# A helical minibinder against a tail assembly chaperone

The target is a tail assembly chaperone, or possibly one domain of it.

Target sequence: MSDLTPAQALGQPIDITLADGSTAGLRYSFRSLALLEQRFGSVTGIQNAIDQSGDGAAFGPLMDLIGAGLVGKQGGFTALVRHRVDAAGARTVEEIVYKRSSDGQELGDLLAPQFINEYADAMQTSLIGAFGTGSSGNDGAPVTTASPGLT

The site is formed mostly by target helices, including hydrophobic residues such as Val43, Ile50, Leu62, Leu127 and Phe131, together with a loop running from Gly54 to Ala58. The binder has 65 residues and two helices, with helix 1 lying across the site.

Starting binder: SSRREARERELLLLVVKRAVVRVKRYDVRVRGGGSEEGKKAIEELEEIEERLIEEIEIVRELLAQ

Folding the sequences together gives this model.
């Protein structure tokens, strides 16, 4: 039995609000996980990226996590590989850029900071749904949840 | 093996939870205005992140075996 709502247990997309007022469906598929593996190498790579943001919200990693879930018909985004030269001008690096298929706008211009809580909650819920098991059992003593947004 | 795959999924979910906690902390800082409720919420979120980091390390070590 899943801790998710019936719709979330069925893996339906979760809509998020973009900066232009439109919505995009967030859902993690095998393709999404492959994109995350390509971007971060491993789950440890995600953690390292968060560590590198210091005390910040880790907006870069967050954007990439969201982008991977928006690729496809439900989200309307496409993943592209782009080469850029670092700030010193010495290295070419590959990065994944997520662009909305309908107009080519980049995801970084379409995420509104005022909705950042919505994005985080949708991401967490969608990933739980993608694995199909969620956190069953209990929300026991190991984590005394005092945060309104964590659960 | 399927056990390893389950642990890899667990690790991903834990790291995502950590990222969410970071976002919640940021949101409280920006929108809470330094209120006593906001300060308390930040402290609780920091404690949650510390536990998540410890849990993540445990799972990573199991995967390395």
């Amino acid at each position: 039995m899943s801790d998710l709502t019936p719709a979330q247990a069925l893996g339906q997309p979760i809509d998020i609000t973009l900066a232009d007022g439109s919505t995009a469906g967030l859902r993690y598929s095998f393709r999404s996980l492959a994109l995350l593996e390509q971007r971060f190498g491993s789950v440890t790579g995600i953690q390292n990226a968060i560590d590198q943001s210091g005390d910040g919200a880790a907006f870069g990693p967050l954007m990439d996590l969201i982008g991977a879930g928006l690729v496809g018909k439900q989200g309307g985004f496409t993943a592209l590989v782009r080469h850029r030269v670092d700030a010193a001008g010495a290295r070419t690096v590959e990065e994944i850029v997520y662009k909305r298929s309908s107009d080519g706008q980049e995801l970084g211009d379409l995420l509104a900071p005022q909705f950042i809580n919505e994005y985080a909650d949708a991401m967490q819920t969608s990933l739980i749904g993608a694995f199909g098991t969620g956190s069953s059992g209990n929300d026991g003593a190991p984590v005394t949840t005092a945060s309104p947004g964590l659960t | 093996s399927s056990r390893r795959e389950a642990r890899e999924r667990e690790l991903l979910l834990l790291v995502v939870k950590r990222a969410v906690v970071r976002v919640k902390r940021y949101d409280v800082r920006v929108r809470g205005g330094g209120s006593e409720e906001g300060k308390k919420a930040i402290e609780e979120l920091e404690e949650i992140e510390e536990r998540l980091i410890e849990e993540i390390e445990i799972v990573r070590e199991l995967l390395a075996q």

Every structure and outcome here comes from computation, and none has been measured. Each candidate is built from the running best, initially the starting design, and compared with it.

## Helix 1 and the flanks of the site

What happens when the binder takes Leu13→Phe and Arg51→Lys?

Prediction: a loss. Leu13 lies against the target's Leu127, Ile128 and Phe131, whereas Phe13 keeps only Ile128, and contacts farther along helix 1 also go. Position 51, on helix 2, has no lasting target contact either way. A poorly fitting ring is plausible, though the mutations are not separated.

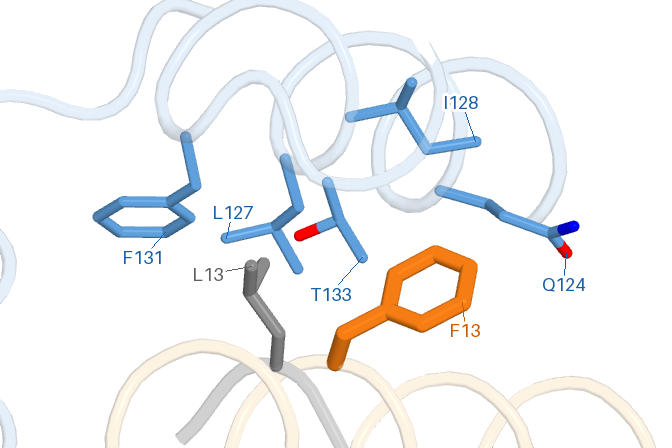
Leu13→Phe near target Leu127, Ile128 and Phe131, with the old side chain gray, the new one orange and target residues blue. Each close-up shows one of several predicted models, with close polar atoms joined by dashes; the description keeps to bonds found in a majority of the models.

How does the pair Leu11→Phe and Arg18→Ile fare?

Prediction: no real change. Phe11 extends its reach from the target's Val43 to Thr44 and Gln47, but Ile18 gives up a salt bridge to Asp51 and only grazes Ile50. The binder shifts, gaining hydrogen bonds while losing contact with Phe131 at positions 12 and 13. These changes may cancel.

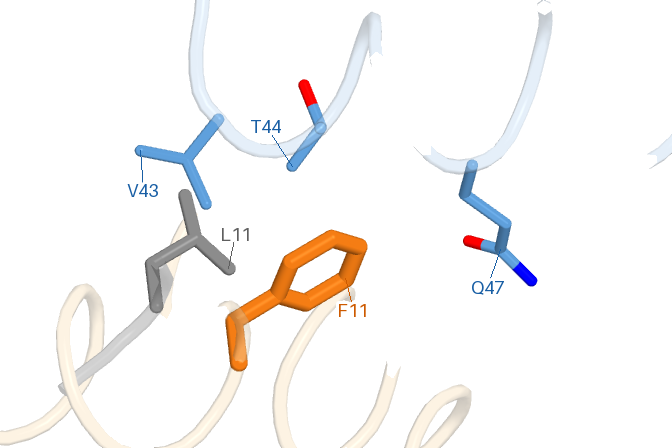
Leu11→Phe beside target Val43, Thr44 and Gln47.

Do Lys17→Arg and Arg60→Asn make a difference?

Prediction: the candidate comes out level. Either basic residue at 17 just brushes the target's Gln124. On helix 2, Asn60 preserves arginine's hydrogen bond to the target's Thr44, so a shorter, neutral side chain seems able to do that job.

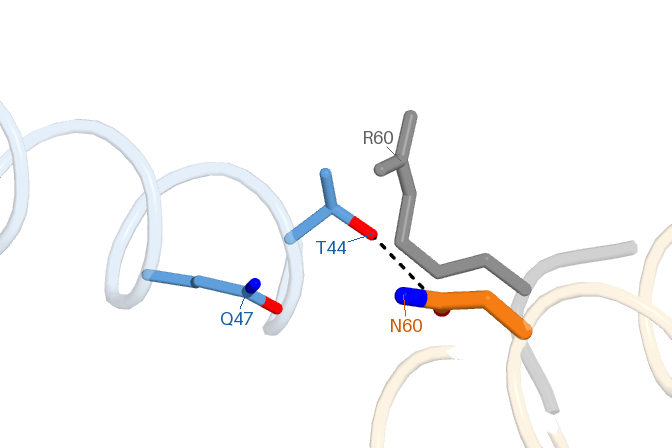
Arg60→Asn near target Thr44 and Gln47.

What about Glu8→Ile alone?

Prediction: this is expected to be a weaker binder. Both residues make only glancing contact with the target's Val43, so the added hydrophobic surface finds little to cover. The binder's Leu12 loses Phe131, but that also happens in the level Phe11 candidate, so the contacts do not settle the cause.

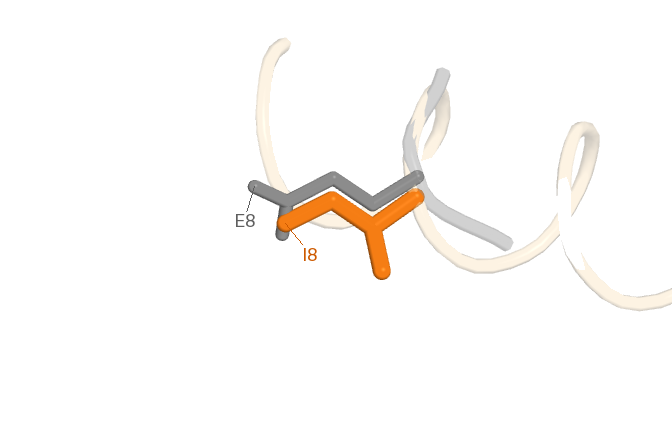
Glu8→Ile, with no target residue close enough to draw.

## The hydrophobic face and the loop beside it

Where do Leu13→Ala and Val23→Thr leave the design?

Prediction: it comes out behind. Ala13 scarcely reaches the target's Leu127 and Ile128 and loses Phe131. Thr23 keeps Leu62 and Ile116 and hydrogen-bonds to the Ala57 backbone, but drops Ala120, and the binder shifts. Both mutations remove hydrophobic surface, and either could be responsible.

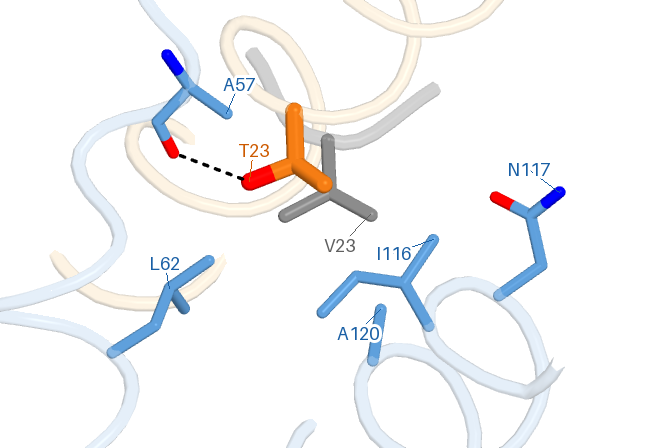
Val23→Thr among target Ala57, Leu62, Ile116 and Ala120.

What does Arg9→Ile do?

Prediction: roughly a tie. Isoleucine rests against the target's Phe131, as arginine does, while the binder's Leu12 and Leu13 lose touch with that ring. The mutation is not kept here.

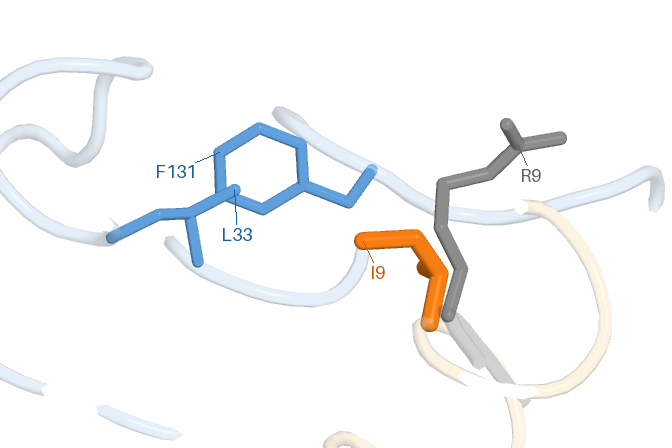
Arg9→Ile near target Leu33 and Phe131.

How do Arg22→Met and Leu45→Ala compare with the running best?

Prediction: the pair is computed to be unfavorable. Arg22 lies along the target's Ile50 and Ala57 and hydrogen-bonds to the backbone of Gly54 and Gly56. Methionine cannot donate those bonds and retains only Ile50, and the binder's Arg25 also releases Asp55. Losing the loop is the likely cost, although Ala45, away from the target on helix 2, could affect the binder's own fold.

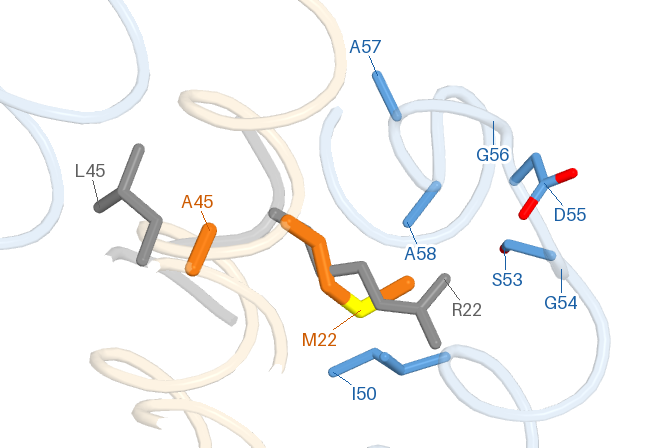
Arg22→Met beside target Ile50 and the Gly54–Ala58 loop, in the candidate also carrying Leu45→Ala.

What follows from Val23→Arg with Arg31→Ile?

Prediction: a loss. Arg23 reaches the target's Phe59 and Pro113, bonding to the latter's backbone, but leaves Ala120. Ile31 forfeits a hydrogen bond to the target's Gln114 backbone. The binder shifts and its Arg22 loses Gly56 and Ala57. A long, charged residue may sit poorly in valine's compact hydrophobic spot.

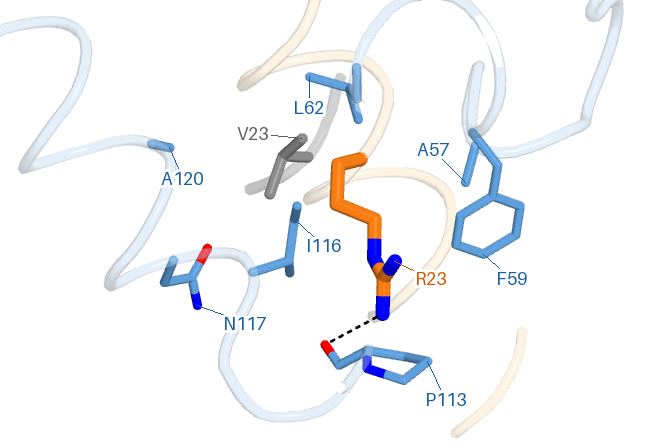
Val23→Arg near target Phe59, Leu62, Pro113 and Ile116.

Does the charge reversal Glu61→Arg matter?

Prediction: essentially no change. Neither side chain at this helix 2 position holds a contact with the target, which probably explains the indifference.

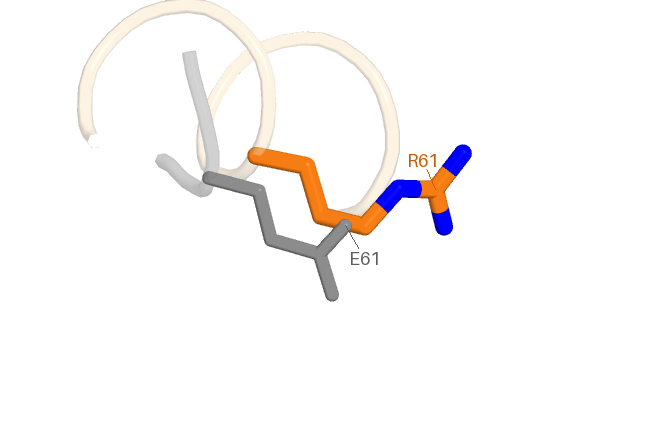
Glu61→Arg, with no target residue near enough to show.

And Leu13→Ile together with Arg31→Leu?

Prediction: neither gain nor loss. Ile13 makes only light contact with the target's Ile128, Phe131 and Gly132, and Leu31 gives up the bond to Gln114. That bond therefore looks dispensable, which points toward position 23 as the trouble in the Arg23 candidate.

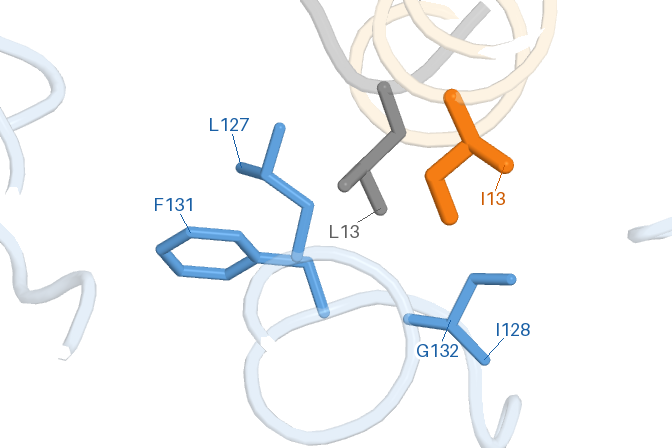
Leu13→Ile near target Leu127, Ile128, Phe131 and Gly132.

What is the effect of Lys17→Ala with Arg22→Lys?

Prediction: a gain, and this becomes the running best. Lys22 keeps the target's Ile50 and the backbone bonds to Gly54 and Gly56, adding a hydrogen bond to Ser53 while letting go of Ala57. Ala17 skims Gln124 as before. Lysine's amino group appears to suit the loop, but helix-favoring alanine may contribute, and neither can be credited alone.

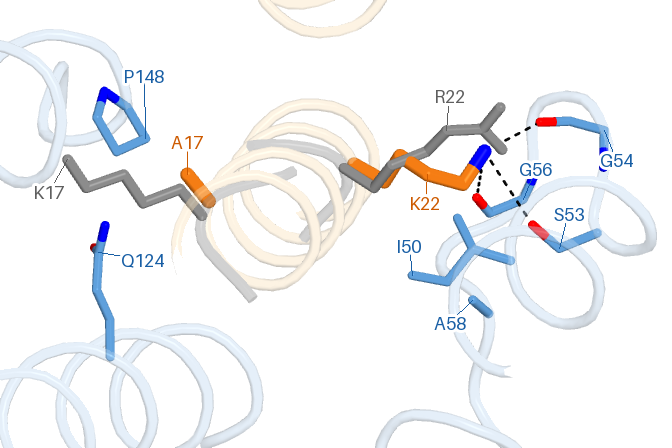
Arg22→Lys and Lys17→Ala, with target Ile50, Ser53, Gly54, Gly56 and Gln124.

## The helix bearing Leu127 and its surroundings

How does Arg9→Ile fare on this background?

Prediction: it comes out ahead and is carried forward. Ile9 again meets the target's Phe131, and the binder's Leu12 and Leu13 again lose it. A hydrophobic side chain is a natural partner for that ring, but these contacts do not explain why the same mutation was neutral earlier.

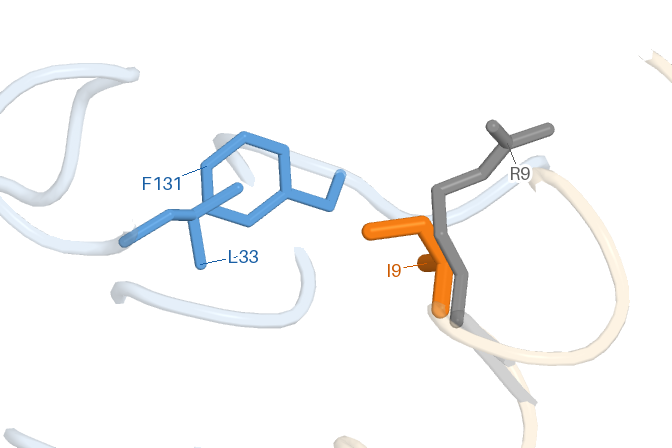
Arg9→Ile beside target Phe131 and Leu33.

What of Ile9→Leu combined with Leu13→Phe?

Prediction: the candidate is expected to be a much weaker binder. Leu9 retains the target's Phe131. Phe13 keeps Leu127 but trades Ile128 for Phe131 and Gly132. Touching more residues need not mean fitting better, though the change of shape at 9 may share the blame.

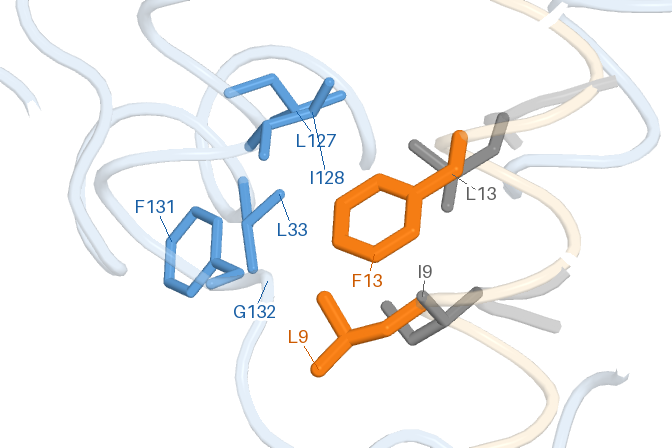
Leu13→Phe and Ile9→Leu near target Leu127, Ile128, Phe131 and Gly132.

What if Leu13→Phe comes with Val20→Ile?

Prediction: a large loss. Phe13 holds the same target residues as leucine, Leu127 and Ile128, while Ile20 keeps Ala120 and swaps Gln124 for Met123. The binder's Val16 loses Met123 and Gln124, and its Val23 loses Ala120. Extra bulk may be lifting the helix away. Phe13 is common to three losing candidates, though never tested alone.

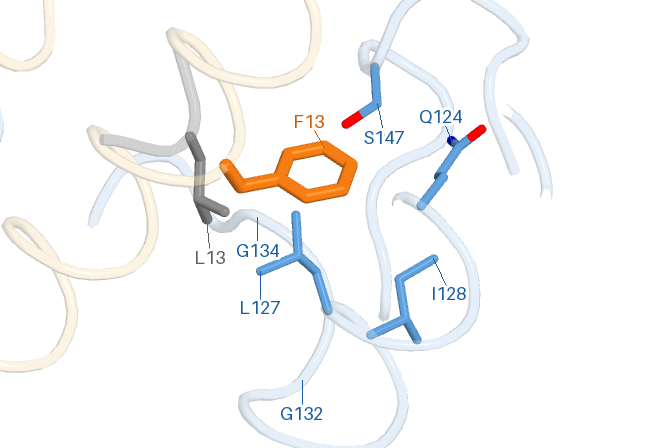
Leu13→Phe near target Gln124, Leu127 and Ile128.

Does Asp27→Glu alter the picture?

Prediction: the two designs are about even. Asp27 touches and hydrogen-bonds to the target's Asn117. The longer glutamate loses the bond but adds contact with Ile116, apparently a fair exchange.

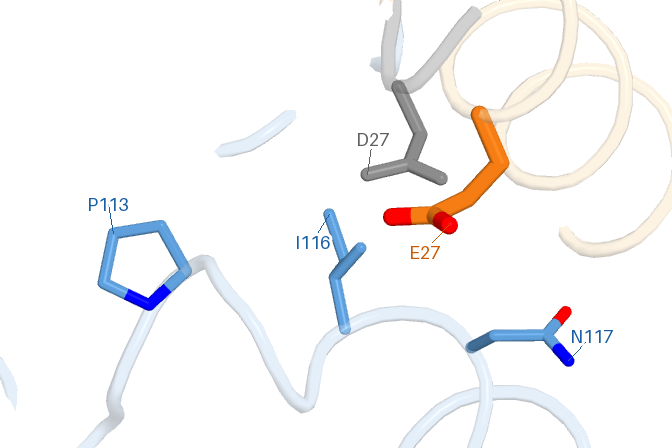
Asp27→Glu near target Pro113, Ile116 and Asn117.

How is Val16→Tyr received?

Prediction: it is computed to be strongly unfavorable. Val16 sits against the target's Met123, Gln124 and Leu127. Tyrosine leaves Gln124 and reaches on to Tyr28, Leu36 and Leu65, hydrogen-bonding to Tyr28. The richer contacts do not account for the result; perhaps burying so large a ring strains the fit. Here a single mutation is responsible.

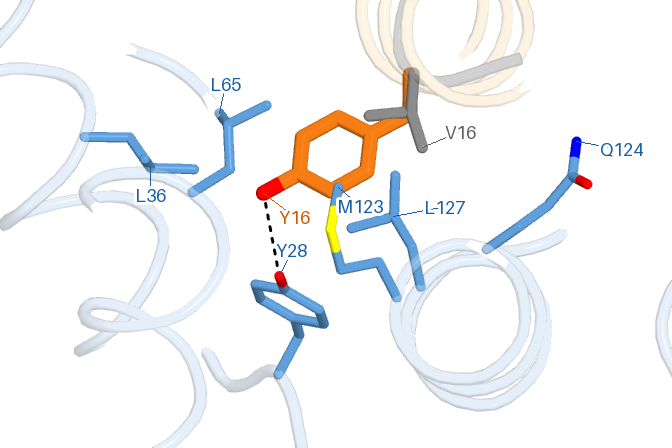
Val16→Tyr among target Tyr28, Leu36, Leu65, Met123 and Leu127.

What do Leu13→Val and Ala17→Glu bring?

Prediction: the candidate falls behind. Val13 leaves the target's Leu127 and Ile128 and meets Thr133 instead. Glu17 leans on Gln124, which the binder's Val16 loses. Valine may be too short to fill leucine's place, but the new charge could also matter.

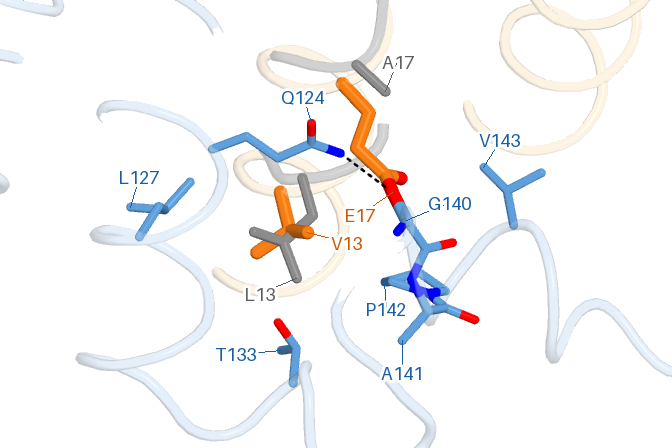
Leu13→Val and Ala17→Glu near target Gln124, Leu127 and Thr133.

## Around Ile50 and the adjoining loop

What comes of Ala19→His and Ile53→Leu?

Prediction: this is expected to be a stronger binder, and it becomes the running best. Ala19 hardly reaches the target's Ile50. His19 nestles against Ile50, Ala58, Pro61 and Leu62 and hydrogen-bonds to the backbone of Ala57 and Ala58. Its ring seems to fill spare room while its nitrogens satisfy the loop. Leu53, on helix 2, only grazes the target's Gln47, so histidine is the likelier contributor, though it is not isolated.

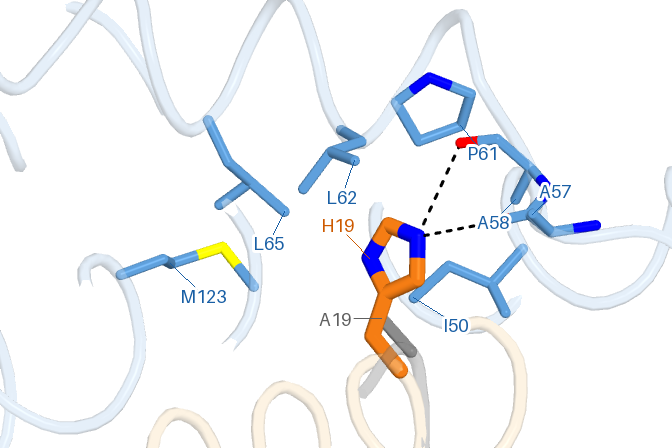
Ala19→His among target Ile50, Ala57, Ala58, Pro61 and Leu62.

How do Lys22→Arg and Arg60→Ile compare?

Prediction: no appreciable change. Arg22 reproduces lysine's contacts with the target's Ile50, Ser53, Gly54 and Gly56, while position 60 remains at the fringe near Thr44. Either basic residue appears able to hold the loop, so the earlier gain need not have come from lysine itself.

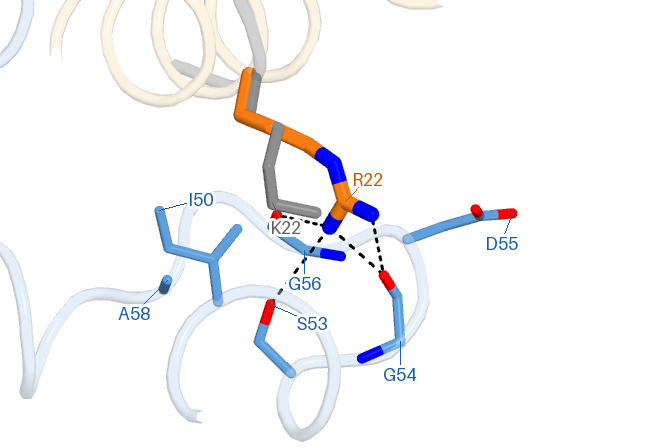
Lys22→Arg beside target Ile50, Ser53, Gly54 and Gly56.

## What the target asks of a binder

The best design overall carries Arg9→Ile, Lys17→Ala, Ala19→His, Arg22→Lys and Ile53→Leu. It is predicted to be a much stronger binder than the start, with a confidently modelled interface.

Final binder: SSRREAREIELLLLVVARHVVKVKRYDVRVRGGGSEEGKKAIEELEEIEERLLEEIEIVRELLAQ

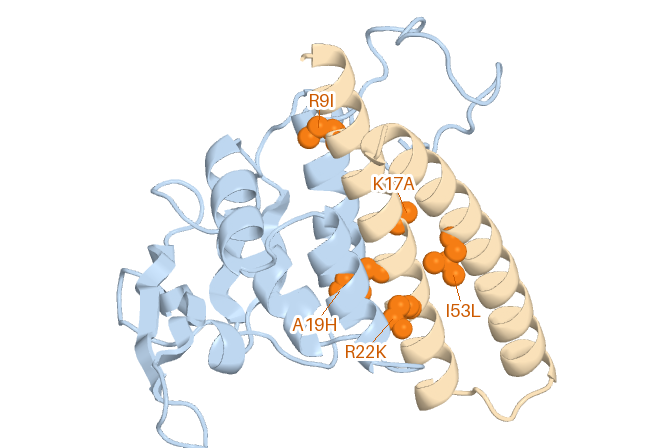
The final complex, with the target pale blue, the binder pale orange and side chains that differ from the start as orange spheres.

The predictions favor an interface carried by helix 1, with modest aliphatic side chains against the target's helices. The binder's Ile9 meets Phe131, Leu11, Leu12 and Val15 gather around Val43, and Leu13 covers Leu127 and Ile128. Its Val16, Val20 and Val23 follow the target from Leu127 back to Ile116.

At the loop, the predictions favor side chains that combine packing with hydrogen bonds to the backbone: histidine at 19, and lysine or arginine at 22. Around these, the binder's Tyr26 lies against Ala57 and Phe59, while its Arg18, Lys24, Asp27 and Arg29 make polar contacts with Asp51, Asp121, Asn117 and Asp55, respectively. Binder positions 31, 60 and 61 appear tolerant.

The clearest things to avoid are tyrosine at 16 and, less so, isoleucine at 8. Paired mutations also argue against phenylalanine or a shortened side chain at 13, a polar or charged residue at 23, and a residue at 22 that cannot donate hydrogen bonds. The models appear to reward added bulk at 19, where alanine leaves room, and to penalize it where valine or leucine already fits the target's Leu127.